Target, a PRC-barrel domain-containing protein from Alphaproteobacteria: MTVTRSDYPESIENRLPVEETDRTISSDKVSGTSVYDAQDQKIGPIHCVMIDKYDGQVRYAVMSFGGFLGMGEQYHPLPWSVLRYDEKLGGYVVGIKKEALETGPSFGRDKMPAFDRAYGMGVYGHYGVPF

Starting binder, a 70-residue minibinder: MTEEERKRAKAILEKEQKELKEKHPGVKAIFFSPNGAFINPDPNMSEEEAKEVRKLAEEAVKRAKEEAKQ

This is the structural model for those sequences.
């Protein structure tokens, strides 16, 4: 009997049976949830959320755009406060015109920002919401 | 989408992206999703021209999907 046969877990239950409730959503489920414009047209999925380490508040939903057919992709940090969950769509509506998203802060995978205070004030200032 | 359809659709979009950027130098980048397109216009580009390029890019997504199917 060797230790190598049991060096790592054999069985993995990676997912909880309930990933969202009436009021809450698991972090695993929020990734991949769609963002919609005011005309209920899908824009792109939430890639991840950036959560403040100390108070637990979600500071940004990082939406991805592009990537179709393996082509270029960009990430758009959105203040959580500009998103409204819509039960009929099963996702988040952003109350912002597409043009504002296009000209807003974005980054490629190779140039992630530090998400420091100055950056956050810039993002939130662009979308006109308090930081 | 089959692998062949995906390759054909990608080729159509790469060609369209190149042509749009050549005709509209104020467009720095174009990003395609299955449902639309974002452009990255220079600050000097008019909203009118930006809307036109976005519309053409979105139409290219639709056309690429249709033509890739034969």
């Amino acid at each position: 009997m060797t230790v190598t046969r049991s060096d790592y877990p054999e069985s993995i239950e990676n997912r909880l049976p309930v990933e969202e409730t009436d009021r809450t959503i698991s972090s695993d489920k929020v990734s991949g949830t769609s963002v919609y414009d005011a005309q209920d047209q899908k824009i792109g999925p939430i890639h991840c959320v950036m959560i403040d380490k100390y108070d637990g508040q979600v500071r940004y939903a990082v939406m991805s755009f592009g990537g179709f057919l393996g082509m270029g992709e960009q990430y758009h940090p959105l203040p959580w406060s500009v998103l409204r969950y819509d039960e009929k769509l099963g996702g988040y509506v952003v109350g912002i015109k597409k043009e504002a998203l296009e000209t807003g802060p974005s980054f490629g995978r190779d140039k992630m920002p530090a998400f420091d205070r100055a950056y956050g004030m810039g993002v939130y200032g662009h979308y006109g919401v308090p930081f | 989408m089959t692998e062949e359809e995906r390759k054909r659709a990608k080729a159509i979009l790469e060609k369209e992206q190149k042509e749009l950027k050549e005709k509209h130098p104020g467009v720095k980048a174009i990003f395609f999703s299955p449902n639309g397109a974002f452009i990255n216009p220079d600050p000097n580009m008019s909203e009118e021209e930006a809307k036109e390029v976005r519309k053409l890019a979105e139409e290219a997504v639709k056309r690429a999907k249709e033509e890739a199917k034969q």

The site spanned a greasy target loop (G67, F68, L69, M71), a strand surface around F65, and a charged helical stretch (K98 to E102). The binder met the loop with its first helix and first strand, the F65 surface with both strands, and the charges mainly with its second helix. Each design was made from the template, the best design up to that point. All structures and outcomes here were computed, and none was tested experimentally.

## Design 1: L13K and Q17M

Carrying L13K and Q17M, the complex appeared far less stable in the model than the template, and no reliable pose emerged. In the binder's first helix, L13 had rested on target F68 and M71, while Q17 only grazed M71. A charge against that greasy loop was the likelier problem, though the mutations were not separated.

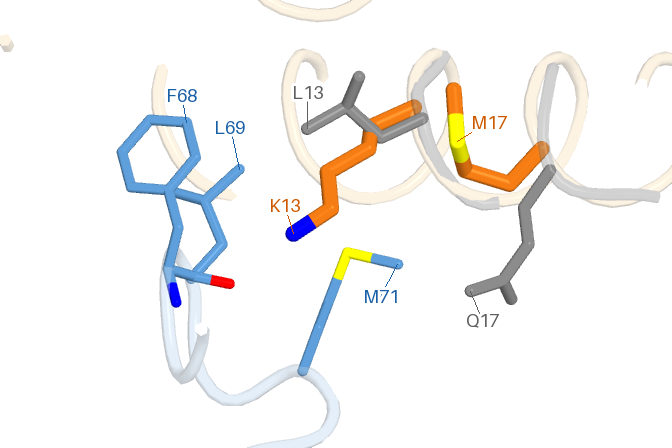
L13K and Q17M laid onto the earlier pose, with old side chains in gray, new ones in orange, and target F68, L69 and M71 in blue. Dashes in these pictures mark polar contacts in a single prediction; a bond that most other predictions lack is treated as absent in the text.

## Design 2: A9I and I39H

Bearing A9I and I39H, the binder was predicted to bind with about unchanged strength, and the template stayed. I9 lay against target F68 and L69, where alanine had only brushed L69. On the second strand, H39 kept the hydrogen bond to target E102, as suits a bond made by the backbone. Binder F32 lost its backbone bond to target G67, perhaps offsetting the added packing.

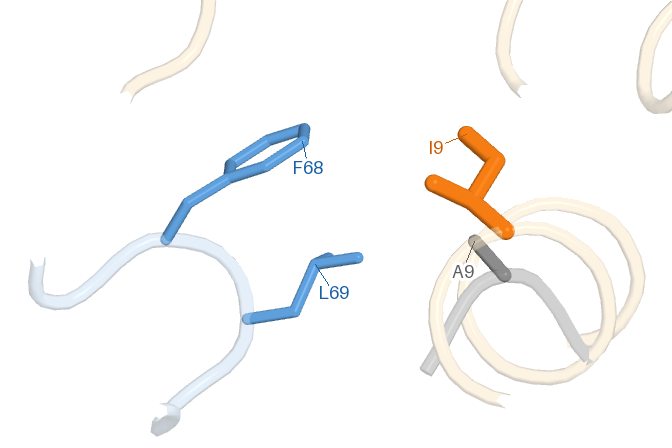
A9I beside target F68 and L69.

## Design 3: A9E and F31L

Versus the template, A9E with F31L was predicted to bind far worse, and the model could not place the binder with confidence. F31, on the binder's first strand, had covered target F65, G72, E73 and Q74. Leucine may have been too small for that patch, and E9 would have put a charge beside target L69. Either could have contributed.

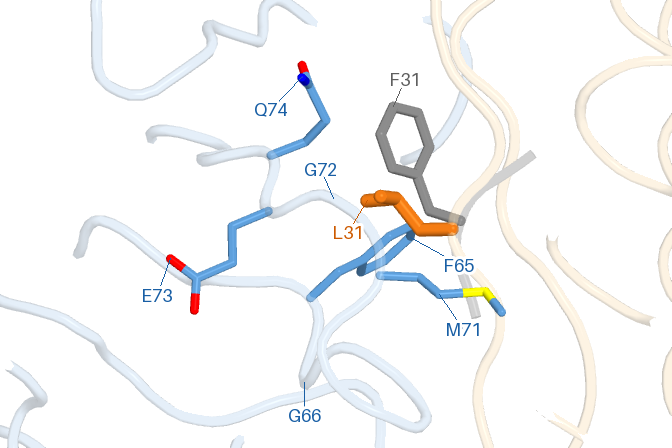
F31L with target F65, G72, E73 and Q74.

## Design 4: L13Y and F38Y

The L13Y and F38Y mutations seemed to hurt predicted binding badly, leaving no dependable pose. Binder F38 had sat among target I43, M63, F65, H76, K98, L101 and E102, a largely nonpolar pocket where an added hydroxyl might lack room or a partner. Tyrosine at position 13 could also have crowded target F68 and M71.

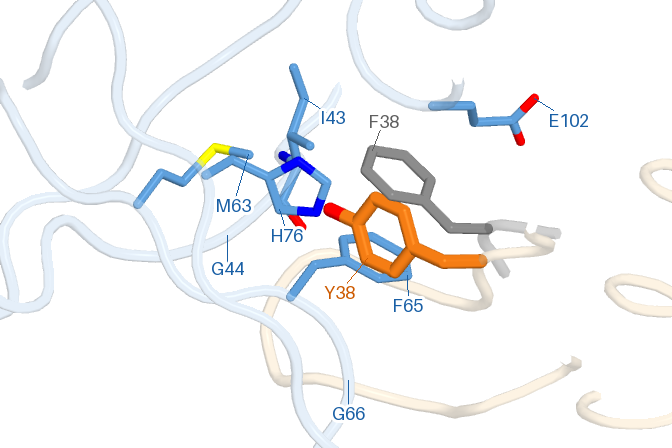
F38Y laid onto the earlier pose, among target I43, M63, F65 and H76.

## Design 5: P34E and A50I

The variant with P34E and A50I was predicted to be a better binder, and it became the template. E34, in the loop between the binder's strands, leaned on target F68 as proline had. I50, in the second helix, came lightly against target E99, E102 and T103, where alanine had made no lasting contact. Nearby, binder E47 gained a salt bridge to target K97, and both E47 and K51 met target E99. The helix may have settled more closely, but neither mutation could be credited alone.

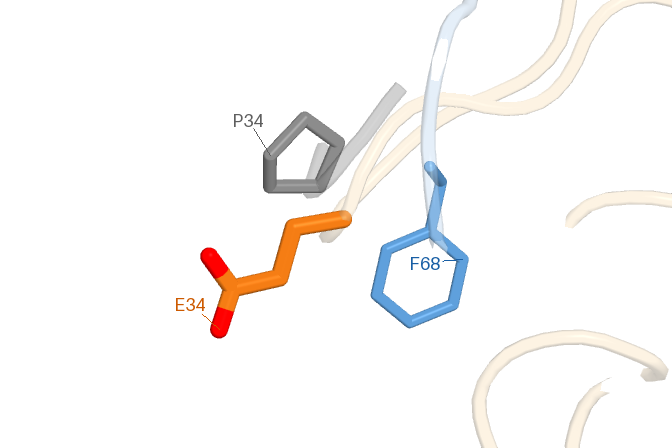
P34E next to target F68.

## Design 6: N40K

With N40K in place, the modelled target was engaged better than by the template, and the mutation was carried forward. N40, on the binder's second strand, had only skimmed target Q74. The longer lysine hydrogen-bonded to target S106, suggesting that its reach secured a polar partner at the edge of the site.

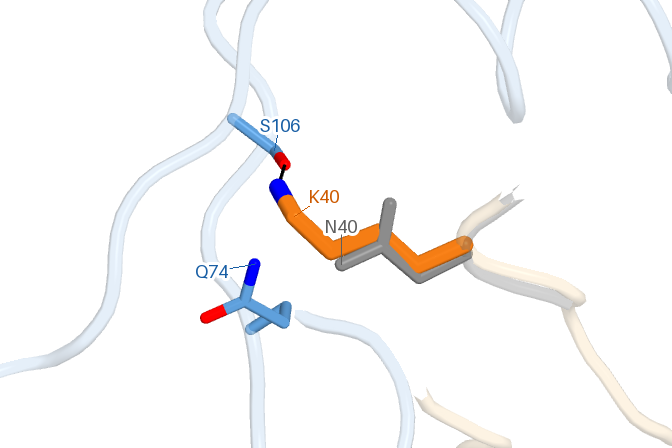
N40K with target Q74 and S106.

## Design 7: S33G and K65I

Carrying S33G and K65I, the computed complex appeared less stable than the template. S33, on the binder's first strand, had pressed on target F65, whereas glycine made only glancing contact with F65, G66 and F68. I65, in the second helix, lay on target F68 as the lysine had. Binder L13 lost touch with F68 and binder F32 lost its bond to target G67, hinting at a looser hold on the loop despite new contacts elsewhere.

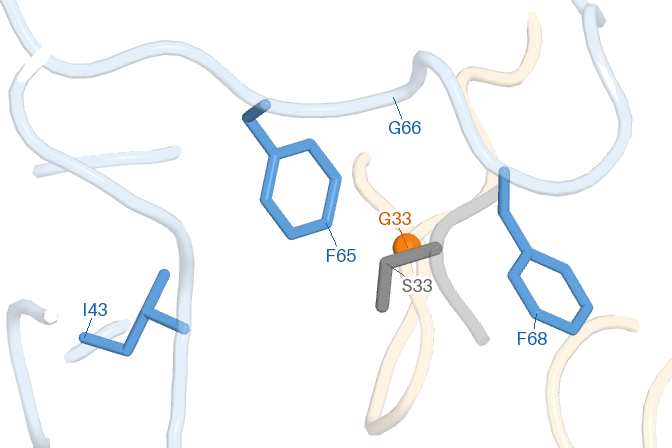
S33G near target F65, G66 and F68.

## Design 8: S33G

Bearing S33G alone, the binder was predicted to bind less strongly, so this mutation could account for the previous result without K65I. The firm contact with target F65 again faded, and binder F32 and F38 lost their packing on target F68 and I43, respectively. Glycine removes the side chain and frees the backbone, which probably made the strand a poorer support for its neighbours.

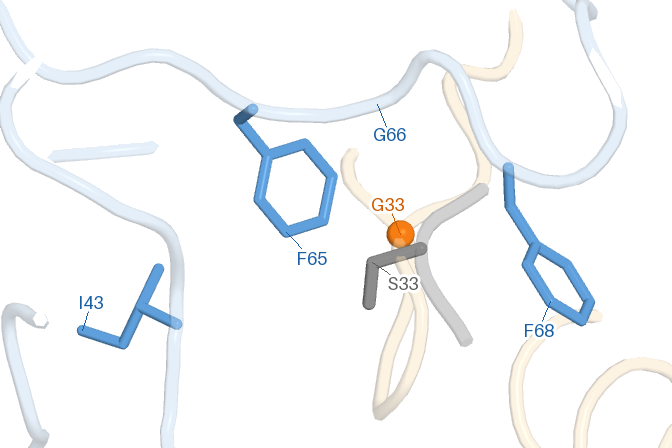
S33G with target I43, F65, G66 and F68.

## Design 9: A9L and K10I

Versus the template, A9L with K10I was expected to bind far worse. Yet L9 made fuller contact with target L69, and I10 kept the lysine's contacts with L69 and M71. Elsewhere, binder R6 left L69, and the bonds from binder F32 and E47 to target G67 and K97 disappeared. The first helix may have shifted, but the contacts did not explain so large a drop.

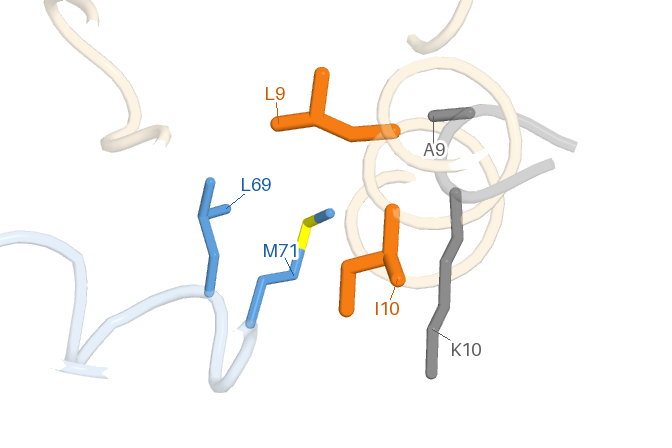
K10I and A9L against target L69 and M71.

## Design 10: P41S and K51E

The P41S and K51E mutations seemed to hurt predicted binding. K51, in the binder's second helix, had lain against target E99, so glutamate brought two negative charges together. Binder E47 also lost its hold on target K97 and E99. Repulsion was a plausible cause, although S41, on the second strand, also gave up proline's light contact with target E102 and T103.

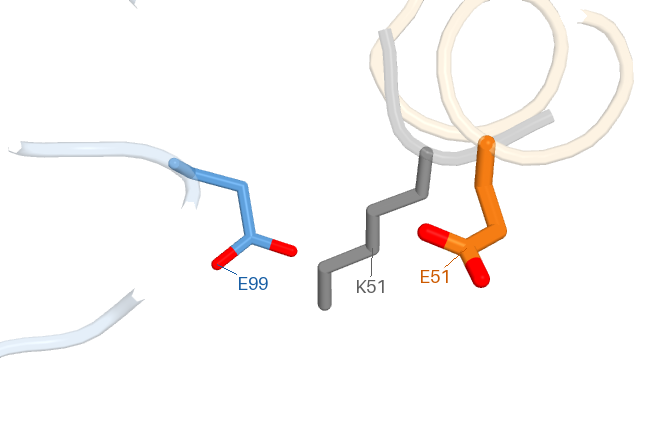
K51E beside target E99.

## Design 11: F31I

The F31I variant was a worse binder than the template in the prediction. Isoleucine still reached target F65 and Q74 but no longer covered G72 and E73. This single mutation suggested that the broad, flat ring fitted the patch better than a branched aliphatic side chain, in keeping with the design that carried F31L.

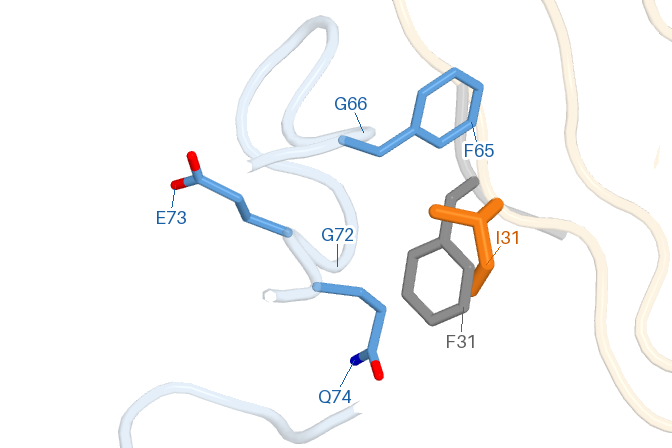
F31I over target F65, G72, E73 and Q74.

## Design 12: F38L and R63E

With F38L and R63E in place, the target was predicted to be engaged better, and this design became the template. L38 kept target F65, L101 and E102, added K98, and let go of I43, M63 and H76. Its binder neighbour I39 gained packing on E102, so the smaller side chain may have let the strand sit closer to the target helix. Position 63, in the binder's second helix, had no regular target contact before or after, though an indirect effect of its charge reversal could not be excluded.

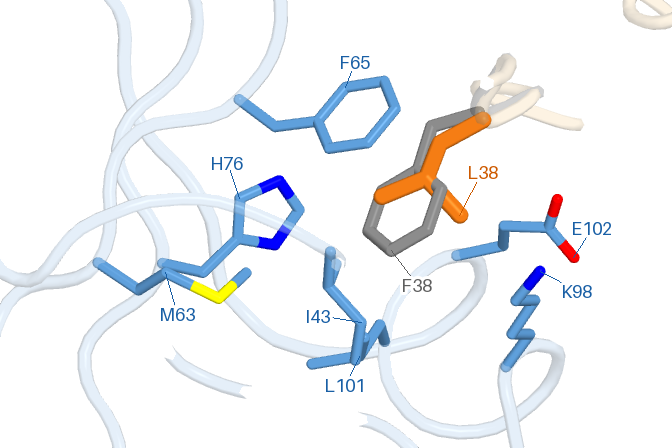
F38L among target I43, M63, F65, H76, K98, L101 and E102.

## Design 13: A37Y and L38K

Carrying A37Y and L38K, the modelled complex appeared far less stable than the template and had no well-defined pose. Lysine would have placed a charge where L38 nestled against target F65 and L101. Tyrosine also added bulk where binder A37 had just skirted target F65 and E102. Both were plausible ways to unseat the second strand.

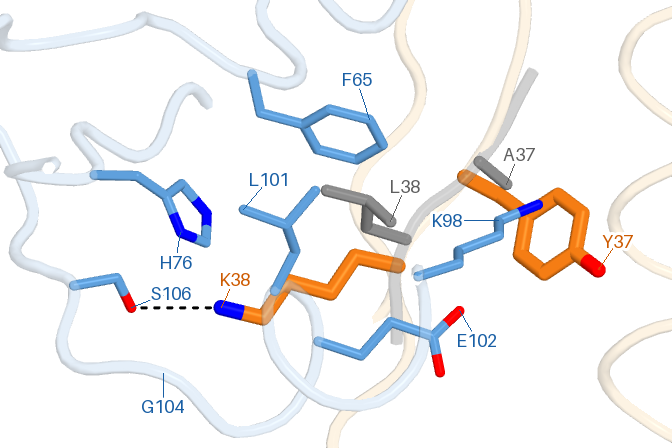
L38K and A37Y near target F65, K98, L101 and E102.

## Design 14: R6K and K51R

Bearing R6K and K51R, the binder had roughly unchanged predicted strength, and neither mutation was kept. K6 rested on target L69 as arginine had, both offering a long aliphatic stem. R51 added a salt bridge to target E99, while binder L38 lost contact with target L101. The new charge pair brought no net gain, perhaps because exposed salt bridges compete with water.

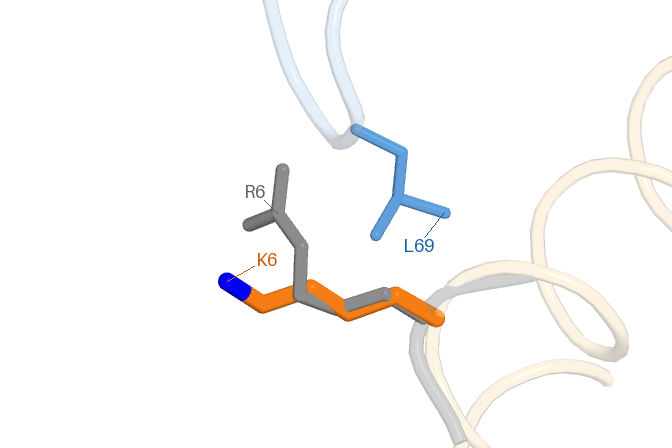
R6K against target L69.

## Design 15: A9L and L13S

Versus the template, A9L with L13S was computed to bind worse. L9 reached target F68 and L69, but the small, polar S13 scarcely met F68 and M71. Binder K65 also left F68, and binder F32 lost its bond to target G67. Extra packing at position 9 apparently could not replace L13, although A9L was never tried alone and may itself have carried a cost.

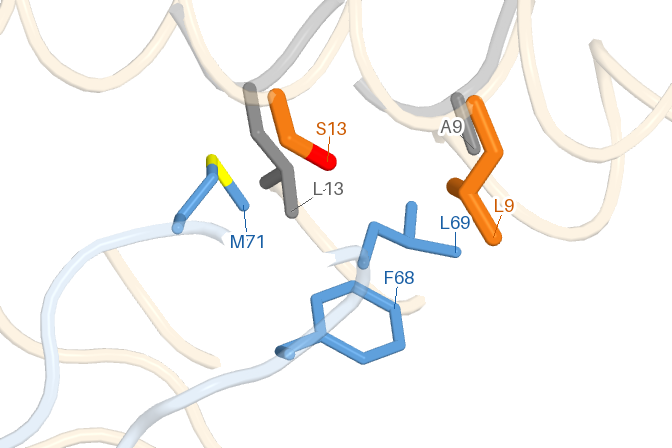
L13S and A9L with target F68, L69 and M71.

## Design 16: S33R and E34R

The S33R and E34R mutations seemed to hurt predicted binding severely. R33 still contacted target F65 and added a hydrogen bond to the backbone of target I43, while R34 stayed on target F68. Binder R54, however, now lay close to the like charge of target K98. Bulk and added positive charge may have strained the fit, but the largely preserved contacts offered no clear explanation.

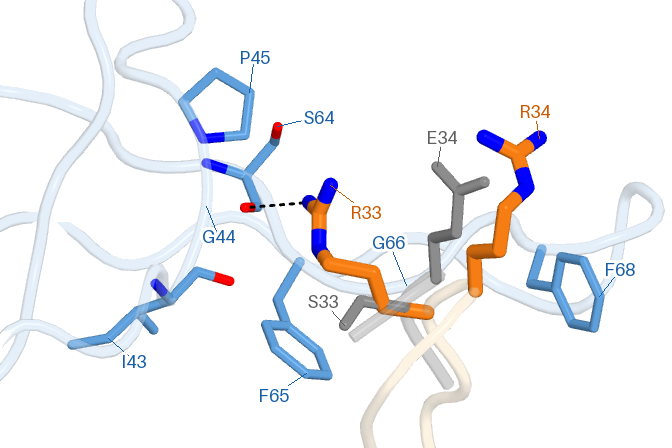
S33R and E34R with target I43, F65 and F68.

## The final design

Design 12 was the best overall, with a confidently modelled interface and far better predicted binding than the start. It carried P34E, F38L, N40K, A50I and R63E, although the bond from K40 to target S106 was not among its final contacts.

Final sequence: MTEEERKRAKAILEKEQKELKEKHPGVKAIFFSENGALIKPDPNMSEEEIKEVRKLAEEAVKEAKEEAKQ

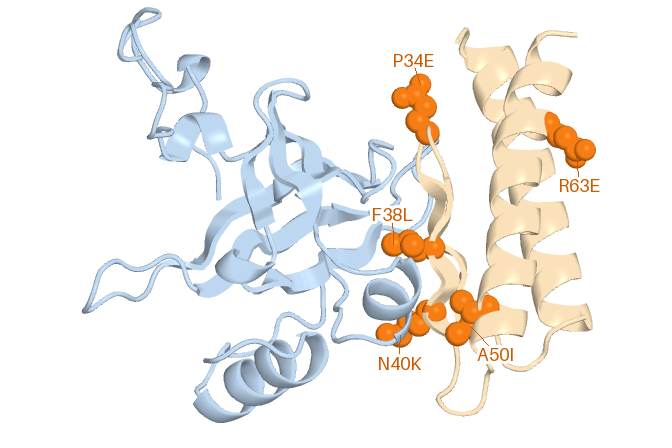
The final complex, with the target in pale blue, the binder in pale orange, and side chains that differ from the start as orange spheres.

The predictions favored a nonpolar core on the binder: phenylalanine at 31 across target F65 and G72 to Q74, leucine at 13 against target F68 and M71, and leucine at 38 against target F65 and L101. F32, never mutated, paired its backbone with target G67 and F68. Serine at 33 was preferred to glycine, and long side chains at 6 and 10 covered target L69.

Around that core, the favored design had lysine at 40, glutamate at 34 and isoleucine at 50, the last two tested only together. Its second helix complemented the target's charges, with E47 facing K97, E58 facing K98, K51 facing E99, and R54 facing E99 and E102.

The predictions argued against glycine at 33 and isoleucine at 31. On the weaker evidence of paired mutations, they also disfavored charged or hydroxyl-bearing side chains at 13 and 38, arginines at 33 and 34, and an acid at 51. Larger side chains at 9 never came with a predicted gain.